Researcher: The target is a scabin-related ADP-ribosyltransferase from Kitasatospora.

Target sequence: MLAGATPILVHNCNSVYRADTRGHDEIFANGFEPKGDNVDINQHVHENRPDSGFVSTSKTKEAAEGFADDTYMGDETHIYKVRGSGIDVNAHFGADSPYPWEEEIAVAGKIHPHDIEGVWNHLGEWTANPGFRR

Starting minibinder: LELLFKYFYNFFKSRGMSEEKIKERKKFVEKHFMDEVNKFVEKMEKKGLSESEYLHEIRKFMPDFMKKLRAARKKEREELLQ

Folding the sequences together gives this model.
């Protein structure tokens, strides 16, 4: 029972997905950096904060693809597959989750290059990250 | 209706879309989906919902609506690129 506002943090080693216009030469070298260090999940989800300490990802590849389509990524579409965990926004907010179709997993802090499994380009072609550590 | 379009605007703004692109997306909805949107809104108004309850219903409505919107936009883009 979620009475009393205690959050459910779903932690697992499953893959999460991120749509990004930056190509794998940059991302496999540098990973994904948050814009800042504000780890207030409410501010991250409900506001487009320039200081967010979360990197947004999607629980499913399909949700990440929807985001890329919605934001007109086109030929710059890259869907990264990442080993990681974070706050499951829908589980955290329940019925109050503002955009439940996004299936967001909010990863606190940097997604390190060795956690990035690979990327699909706009044609659906996979490139594995040689730096990925199993 | 106003709450639904405000929700829509806030979503796309949060994803970094420009005001111009959000306006374009709103016009596309108005052109192609206003009957469906109006049916939803009329159904909600009959229920006498609080704002918070109305937002919950919008969140339930949006997953299927967004799928339809994406498909219609993709089809229109493909036809324009021919």
């Amino acid at each position: 029972m979620l009475a009393g506002a205690t959050p459910i943090l779903v932690h697992n080693c499953n893959s999460v997905y991120r749509a990004d216009t930056r190509g794998h030469d940059e991302i496999f070298a540098n990973g994904f950096e948050p814009k800042g260090d504000n780890v207030d999940i409410n501010q991250h989800v409900h506001e487009n904060r320039p200081d967010s300490g979360f990197v947004s990802t999607s629980k499913t590849k399909e949700a990440a693809e929807g985001f890329a389509d919605d934001t007109y990524m086109g030929d710059e579409t890259h869907i990264y597959k990442v080993r990681g965990s974070g706050i499951d926004v829908n589980a955290h907010f329940g019925a109050d989750s503002p955009y439940p179709w996004e299936e967001e997993i909010a990863v606190a802090g940097k997604i390190h290059p060795h956690d990035i499994e690979g990327v699909w380009n706009h044609l659906g072609e996979w490139t594995a990250n040689p730096g990925f550590r199993r | 209706l106003e709450l639904l379009f405000k929700y829509f605007y806030n979503f796309f703004k949060s994803r970094g879309m420009s005001e111009e692109k959000i306006k374009e997306r709103k016009k596309f909805v108005e052109k192609h989906f206003m009957d469906e949107v109006n049916k939803f809104v009329e159904k909600m108004e009959k229920k006498g919902l609080s704002e918070s309850e109305y937002l919950h219903e919008i969140r339930k409505f949006m997953p299927d609506f967004m799928k339809k919107l994406r498909a219609a936009r993709k089809k229109e883009r493909e036809e324009l690129l021919q």

Modeller: Every structure and binding outcome here comes from prediction, not measurement.

Researcher: What does the binder mutation M17L do?

Modeller: Predicted affinity stays about the same. The loop methionine only grazes target D70 and Y72, while leucine rests against target T71. Binder R70 gains a hydrogen bond to the target's G66 backbone, but some packing on target Y72 and a salt bridge to target D69 disappear. These changes may cancel out, and the starting design remains the running best.

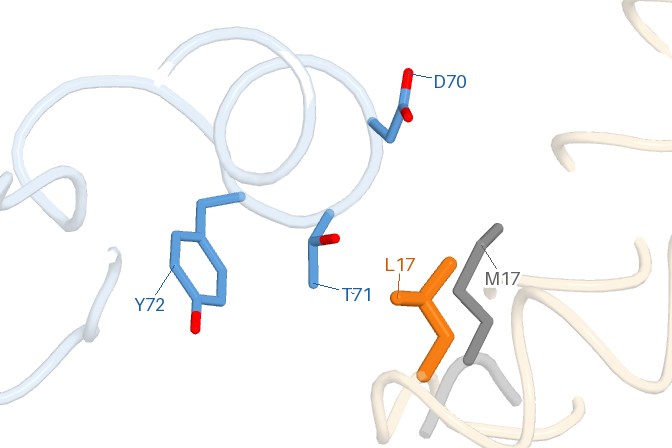
M17L, with the old side chain in gray, the new one in orange, and target D70, T71 and Y72 in blue. These views use one predicted model apiece and draw its polar contacts as dashes; the text counts only contacts that most of the models share.

Researcher: What about N10M, R15A, P63A and R70L together?

Modeller: Computed binding goes down sharply, and the mutant has no reliable pose. Originally, binder R15 and R70 form salt bridges with target E102 and D70, binder P63 lies against target W101, and binder N10 brushes target Y99. Losing both charges is a plausible cause, though no mutation is isolated.

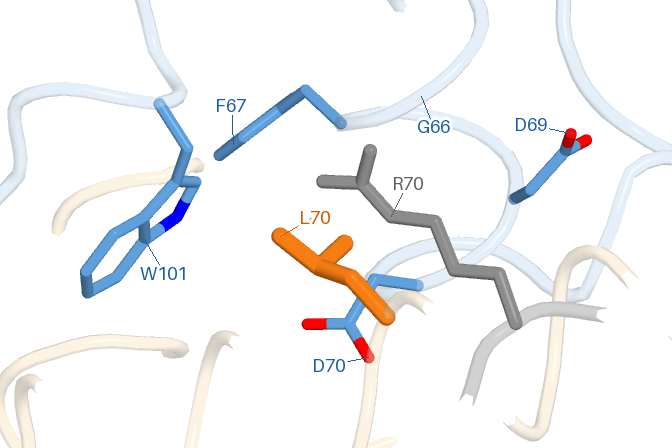
R70L beside target G66, D69, D70 and W101.

Researcher: And R73N, in helix 3?

Modeller: It performs about equally in silico and is not kept. Arginine pairs with target D69 and both packs against and hydrogen-bonds to target Y72. The shorter asparagine hardly reaches that ring, so those contacts seem dispensable in this design.

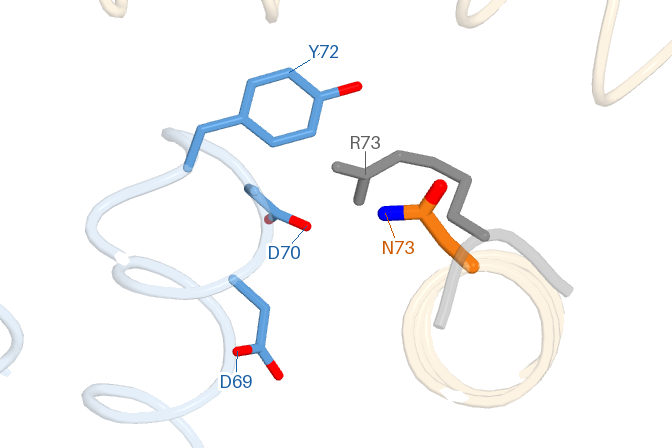
R73N with target D69, D70 and Y72.

Researcher: How does a mutant with Y7R, R15H, K21R and R59K fare?

Modeller: It is a poorer predicted binder. In the running best, binder Y7 lies against target Y99 and W101, and binder K21 against target Y72. Binder Y7 and R59 hydrogen-bond to the target backbone at P98 and A95. These contacts and binder R15's salt bridge are all at risk, but the mutant's placement is too uncertain to tell which fail.

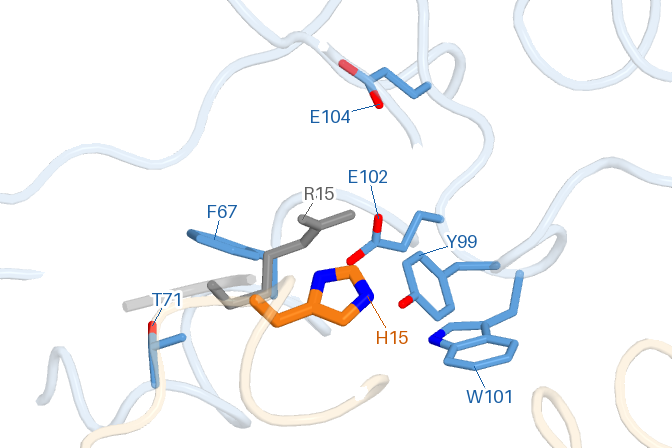
R15H laid onto the earlier design's pose, near target F67, Y99 and E102.

Researcher: What happens with F11Q, M17E, R59Q and R77Y?

Modeller: Predicted affinity decreases, with no dependable pose. The binder gives up F11's ring against target Y99 and W101, R59's reach to target A95, and R77's charge opposite target D69. It also adds an acid near target D70. Any of these could contribute.

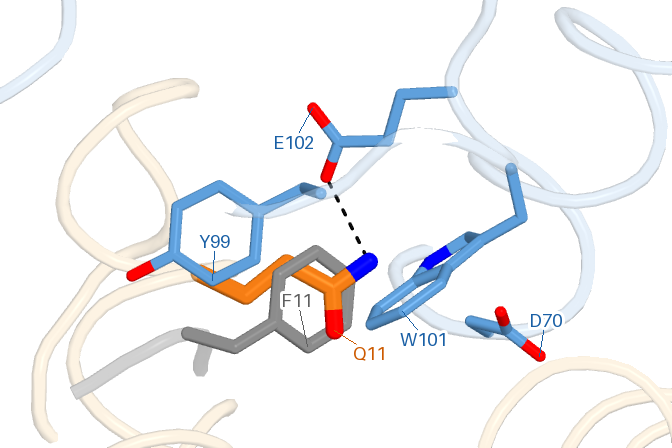
F11Q among target D70, Y99, W101 and E102.

Researcher: And F11L, R15K, M62F and R70K?

Modeller: This mutant underperforms badly in silico and cannot be placed with confidence. Binder F11 and M62 originally both touch target W101, while the two arginines form salt bridges. The mutations preserve hydrophobicity and charge, which suggests that shape or reach also matters somewhere in this set.

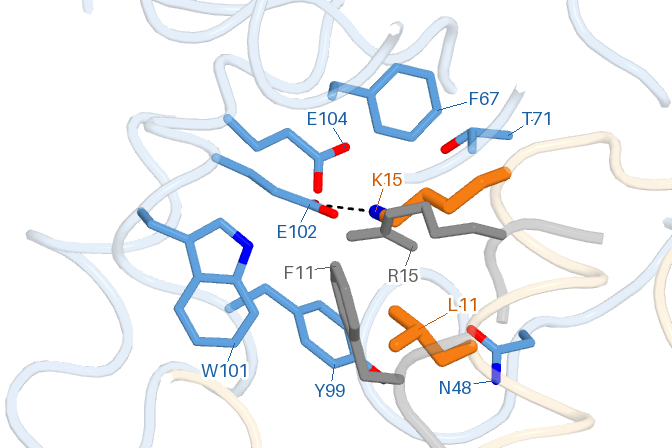
R15K and F11L with target F67, Y99, W101 and E102.

Researcher: What does N10Q do in helix 1?

Modeller: Computed binding is essentially unchanged, so the binder keeps N10. Either amide only skims target Y99, and the extra length finds no new partner.

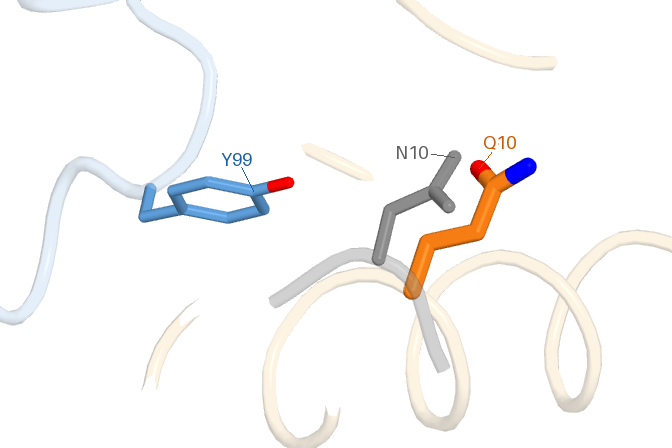
N10Q next to target Y99.

Researcher: How about R15D alone?

Modeller: Computed binding goes down. From helix 1, arginine lies against target F67 and pairs with target E102. No trustworthy pose emerges for aspartate, but a short, negative side chain would be expected to lose that packing and repel the glutamate.

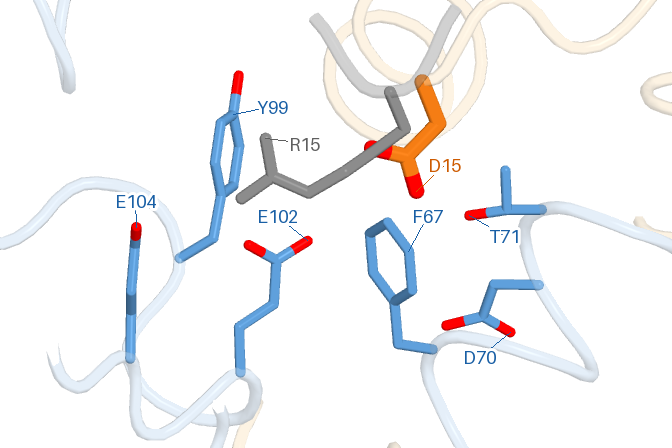
R15D near target F67, D70, E102 and E104.

Researcher: And F11Q by itself?

Modeller: That gives a poorer predicted binder. The helix 1 phenylalanine nestles against target Y99, W101 and E102. Glutamine's contacts are uncertain, but a flexible amide probably substitutes poorly for a broad ring among aromatic neighbours.

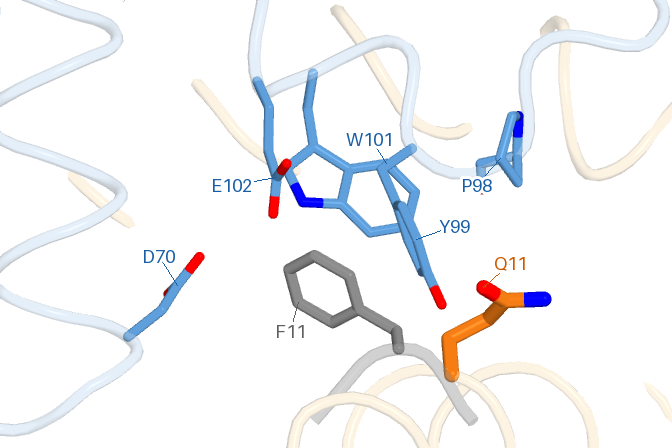
F11Q with target P98, Y99, W101 and E102.

Researcher: What comes of R59T?

Modeller: It underperforms in silico, leaving the pose unresolved. Arginine extends from helix 3 to hydrogen-bond with the backbone of target A95, and threonine is probably too short to span that gap.

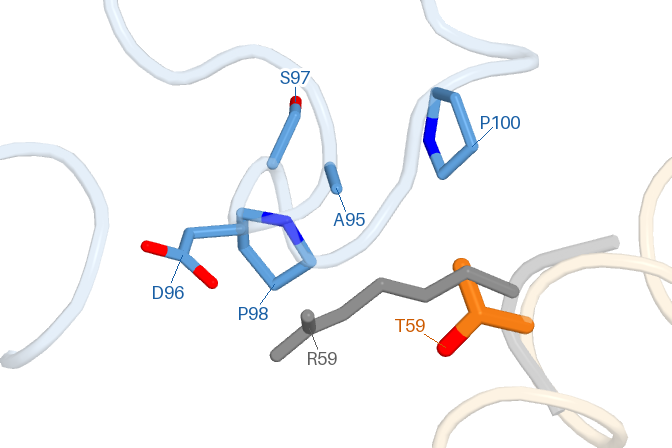
R59T beside target A95, D96, S97 and P98.

Researcher: And R70G?

Modeller: Predicted affinity decreases. Arginine packs against target G66 and forms a salt bridge with target D70. Glycine has no side chain for either job and may also loosen helix 3, although there is no reliable pose to confirm this.

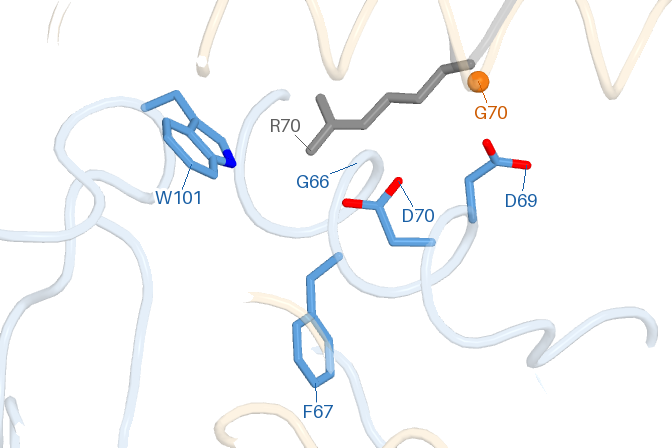
R70G laid onto the earlier design's pose, near target G66, D69 and D70.

Researcher: What about F11Y, M17L, K21E and F28L?

Modeller: Computed binding goes up sharply, and this mutant becomes the running best. Binder Y11 retains the ring packing and adds hydrogen bonds to target W101 and E102. Binder L17 settles against target T71 and Y72. In helix 2, binder E21 touches target Y72 as lysine did, while position 28 has no steady contact either way. Binder R59 also gains a salt bridge to target D96. The tyrosine hydroxyl is an appealing explanation, but its effect is not isolated, and all four mutations carry forward.

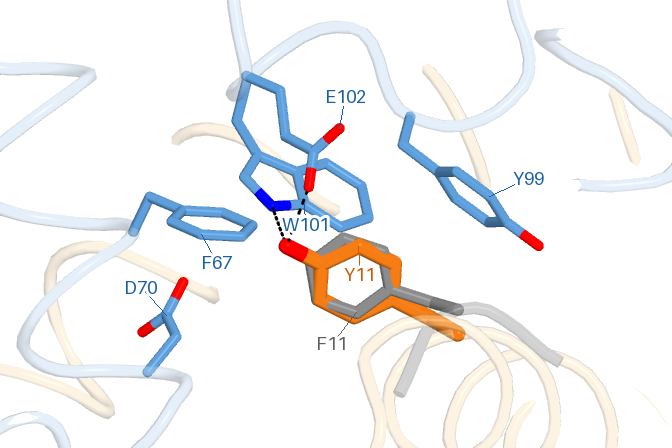
F11Y among target F67, Y99, W101 and E102.

Researcher: From there, what do Y11H, L17M, R25Q and P63L do?

Modeller: They make a much poorer predicted binder. Binder H11 still touches target Y99 and W101 but lacks tyrosine's hydrogen bonds. Binder M17 loses target Y72, and binder Q25 only grazes target D70 and Y72, where arginine bonded to both. Binder L63 adds contact with target P100, while binder R59 loses its backbone hydrogen bond. The blame cannot be assigned to one mutation.

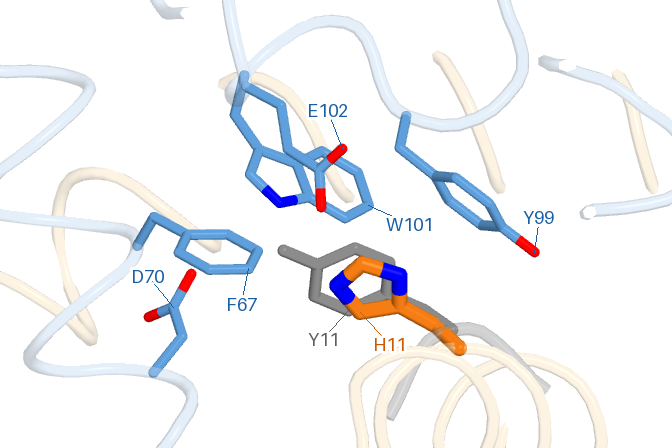
Y11H among target F67, Y99, W101 and E102.

Researcher: How does L17F fare?

Modeller: Predicted affinity decreases steeply. Leucine touches target T71 and Y72, whereas phenylalanine keeps only the former. Binder E24 also loses a hydrogen bond to target Y72, and binder R25 its salt bridge to target D70. The rigid ring may be too bulky for this loop position, disturbing its neighbours.

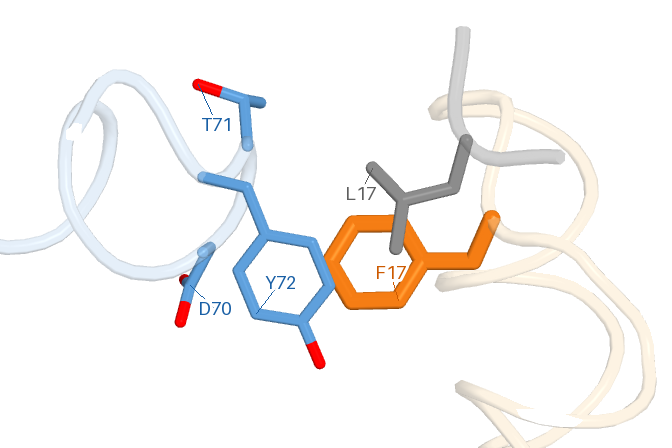
L17F with target D70, T71 and Y72.

Researcher: And R15Q, E24W, R70I and R73N?

Modeller: Computed binding goes down a long way, with no credible pose. The mutant removes the arginines paired with target E102, D70 and D69, plus the glutamate bonded to target Y72. Shedding so much positive charge probably suits this acidic surface poorly.

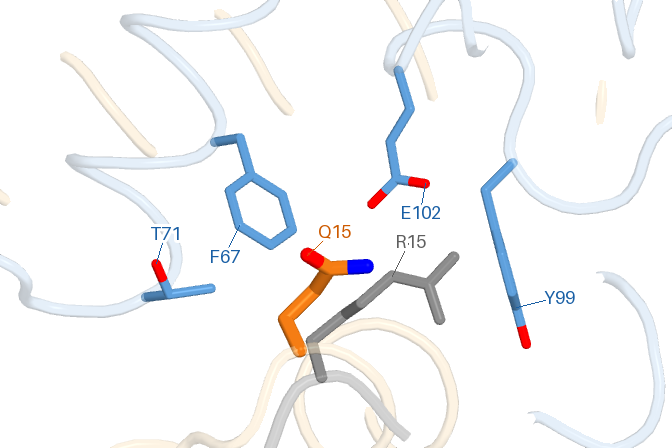
R15Q laid onto the earlier design's pose, near target F67, Y99 and E102.

Researcher: What about S14N, R15Y, M62F and R73N?

Modeller: The combination greatly underperforms in silico, and its contacts are uncertain. In the running best, binder S14 brushes target N48 and Y99, binder M62 meets target W101, and both arginines form salt bridges. Losing binder R15 is a reasonable suspect given R15D, but the others may contribute.

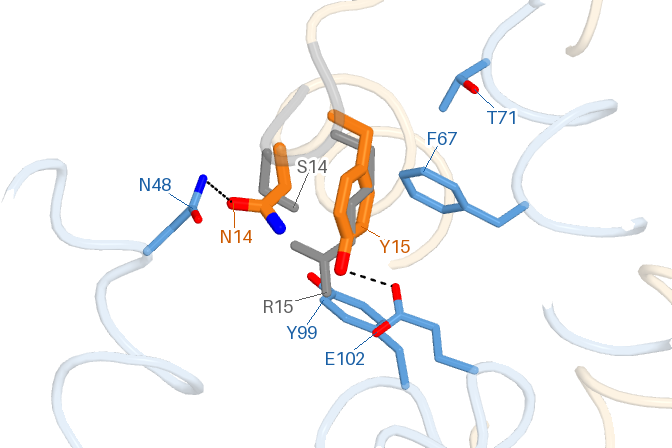
R15Y and S14N near target N48, F67, Y99 and E102.

Researcher: And E21D, E24D, M66F and R70K?

Modeller: This is a far poorer predicted binder, without a settled pose. The shorter acids may fall short of target Y72, phenylalanine may crowd target W101 where methionine fits, and lysine may pair less well with target D70. All charges are preserved, which points toward geometry.

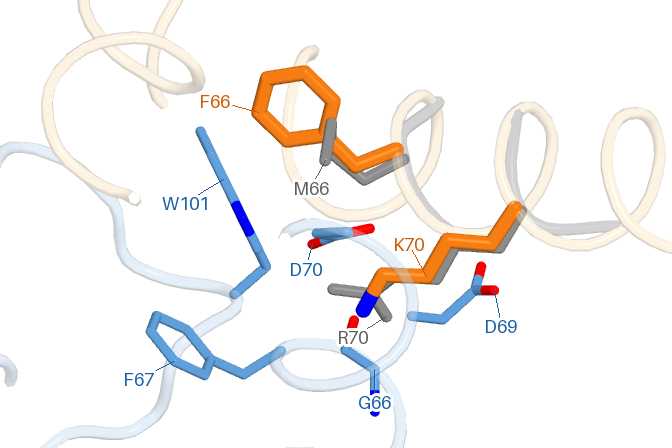
R70K and M66F laid onto the earlier design's pose, near target G66, D70 and W101.

Researcher: What does R25Q do alone?

Modeller: Predicted affinity increases greatly, making this the running best. From helix 2, arginine bonds to the target's D69 and D70 backbone, D70 carboxylate and Y72. Glutamine keeps only the packing and hydrogen bond with target Y72, while binder R73 gains a salt bridge to target D70. Perhaps fewer arginines now compete for that acid, but the contacts do not fully explain the gain. The earlier mutant containing R25Q shows how accompanying mutations can hide a benefit.

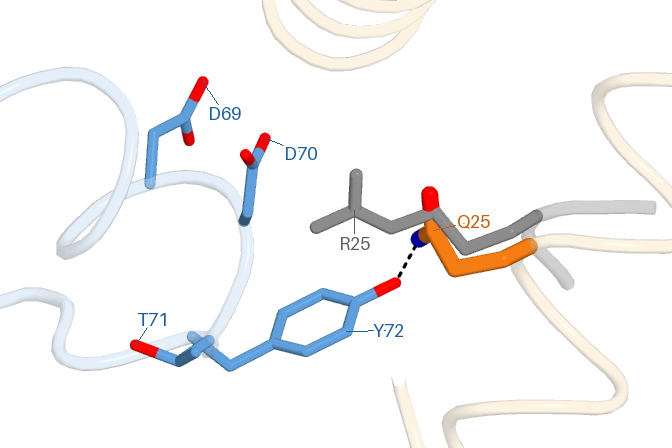
R25Q with target D69, D70, T71 and Y72.

Researcher: And R70K on that background?

Modeller: Computed binding goes down, so arginine stays. Lysine still touches target G66 but shifts its packing from target D70 to D69 and loses the salt bridge. Arginine's longer reach and broad charged group seem to suit this spot better.

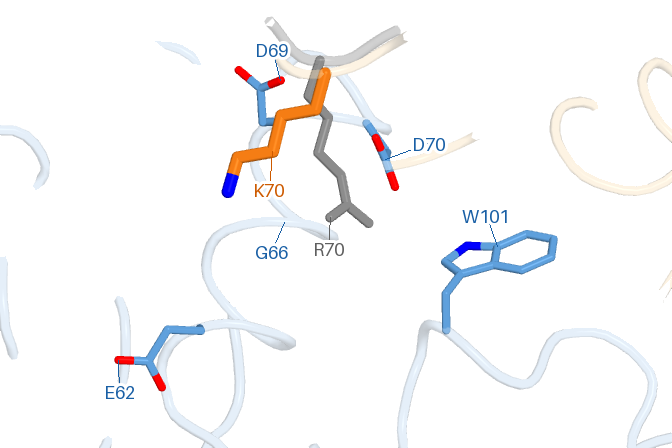
R70K near target G66, D69, D70 and W101.

Researcher: Which design is best overall?

Modeller: The one carrying F11Y, M17L, K21E, R25Q and F28L. It far outperforms the start in silico, with a confidently predicted interface.

Final sequence: LELLFKYFYNYFKSRGLSEEEIKEQKKLVEKHFMDEVNKFVEKMEKKGLSESEYLHEIRKFMPDFMKKLRAARKKEREELLQ

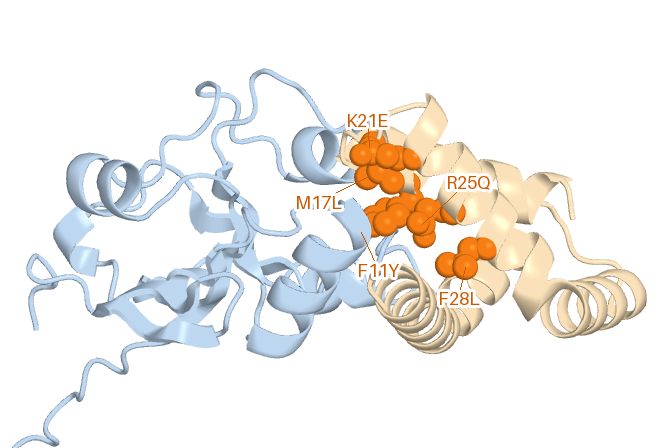
The final complex, with the target in pale blue, the binder in pale orange and side chains that differ from the start as orange spheres.

Researcher: What does this target want from a binder?

Modeller: The predictions favor aromatic rings that can also hydrogen-bond, binder Y7 and Y11, against target Y99 and W101, with binder M62, P63 and M66 providing nonpolar packing around that tryptophan. They favor arginine at binder positions 15, 59 and 70, facing target E102, A95 and D96, and D70 respectively. A single replacement at each lowers computed binding. Binder R73 and R77 pair with target D69, though R73 is replaceable in the starting design.

Around target Y72, the predictions favor a moderate aliphatic side chain at binder position 17 and polar partners at 24 and 25, with glutamine preferred over arginine at 25. In the binder, they argue against phenylalanine at 17, glutamine in place of the ring at 11, an acid at 15, and treating lysine as equivalent to arginine at 70.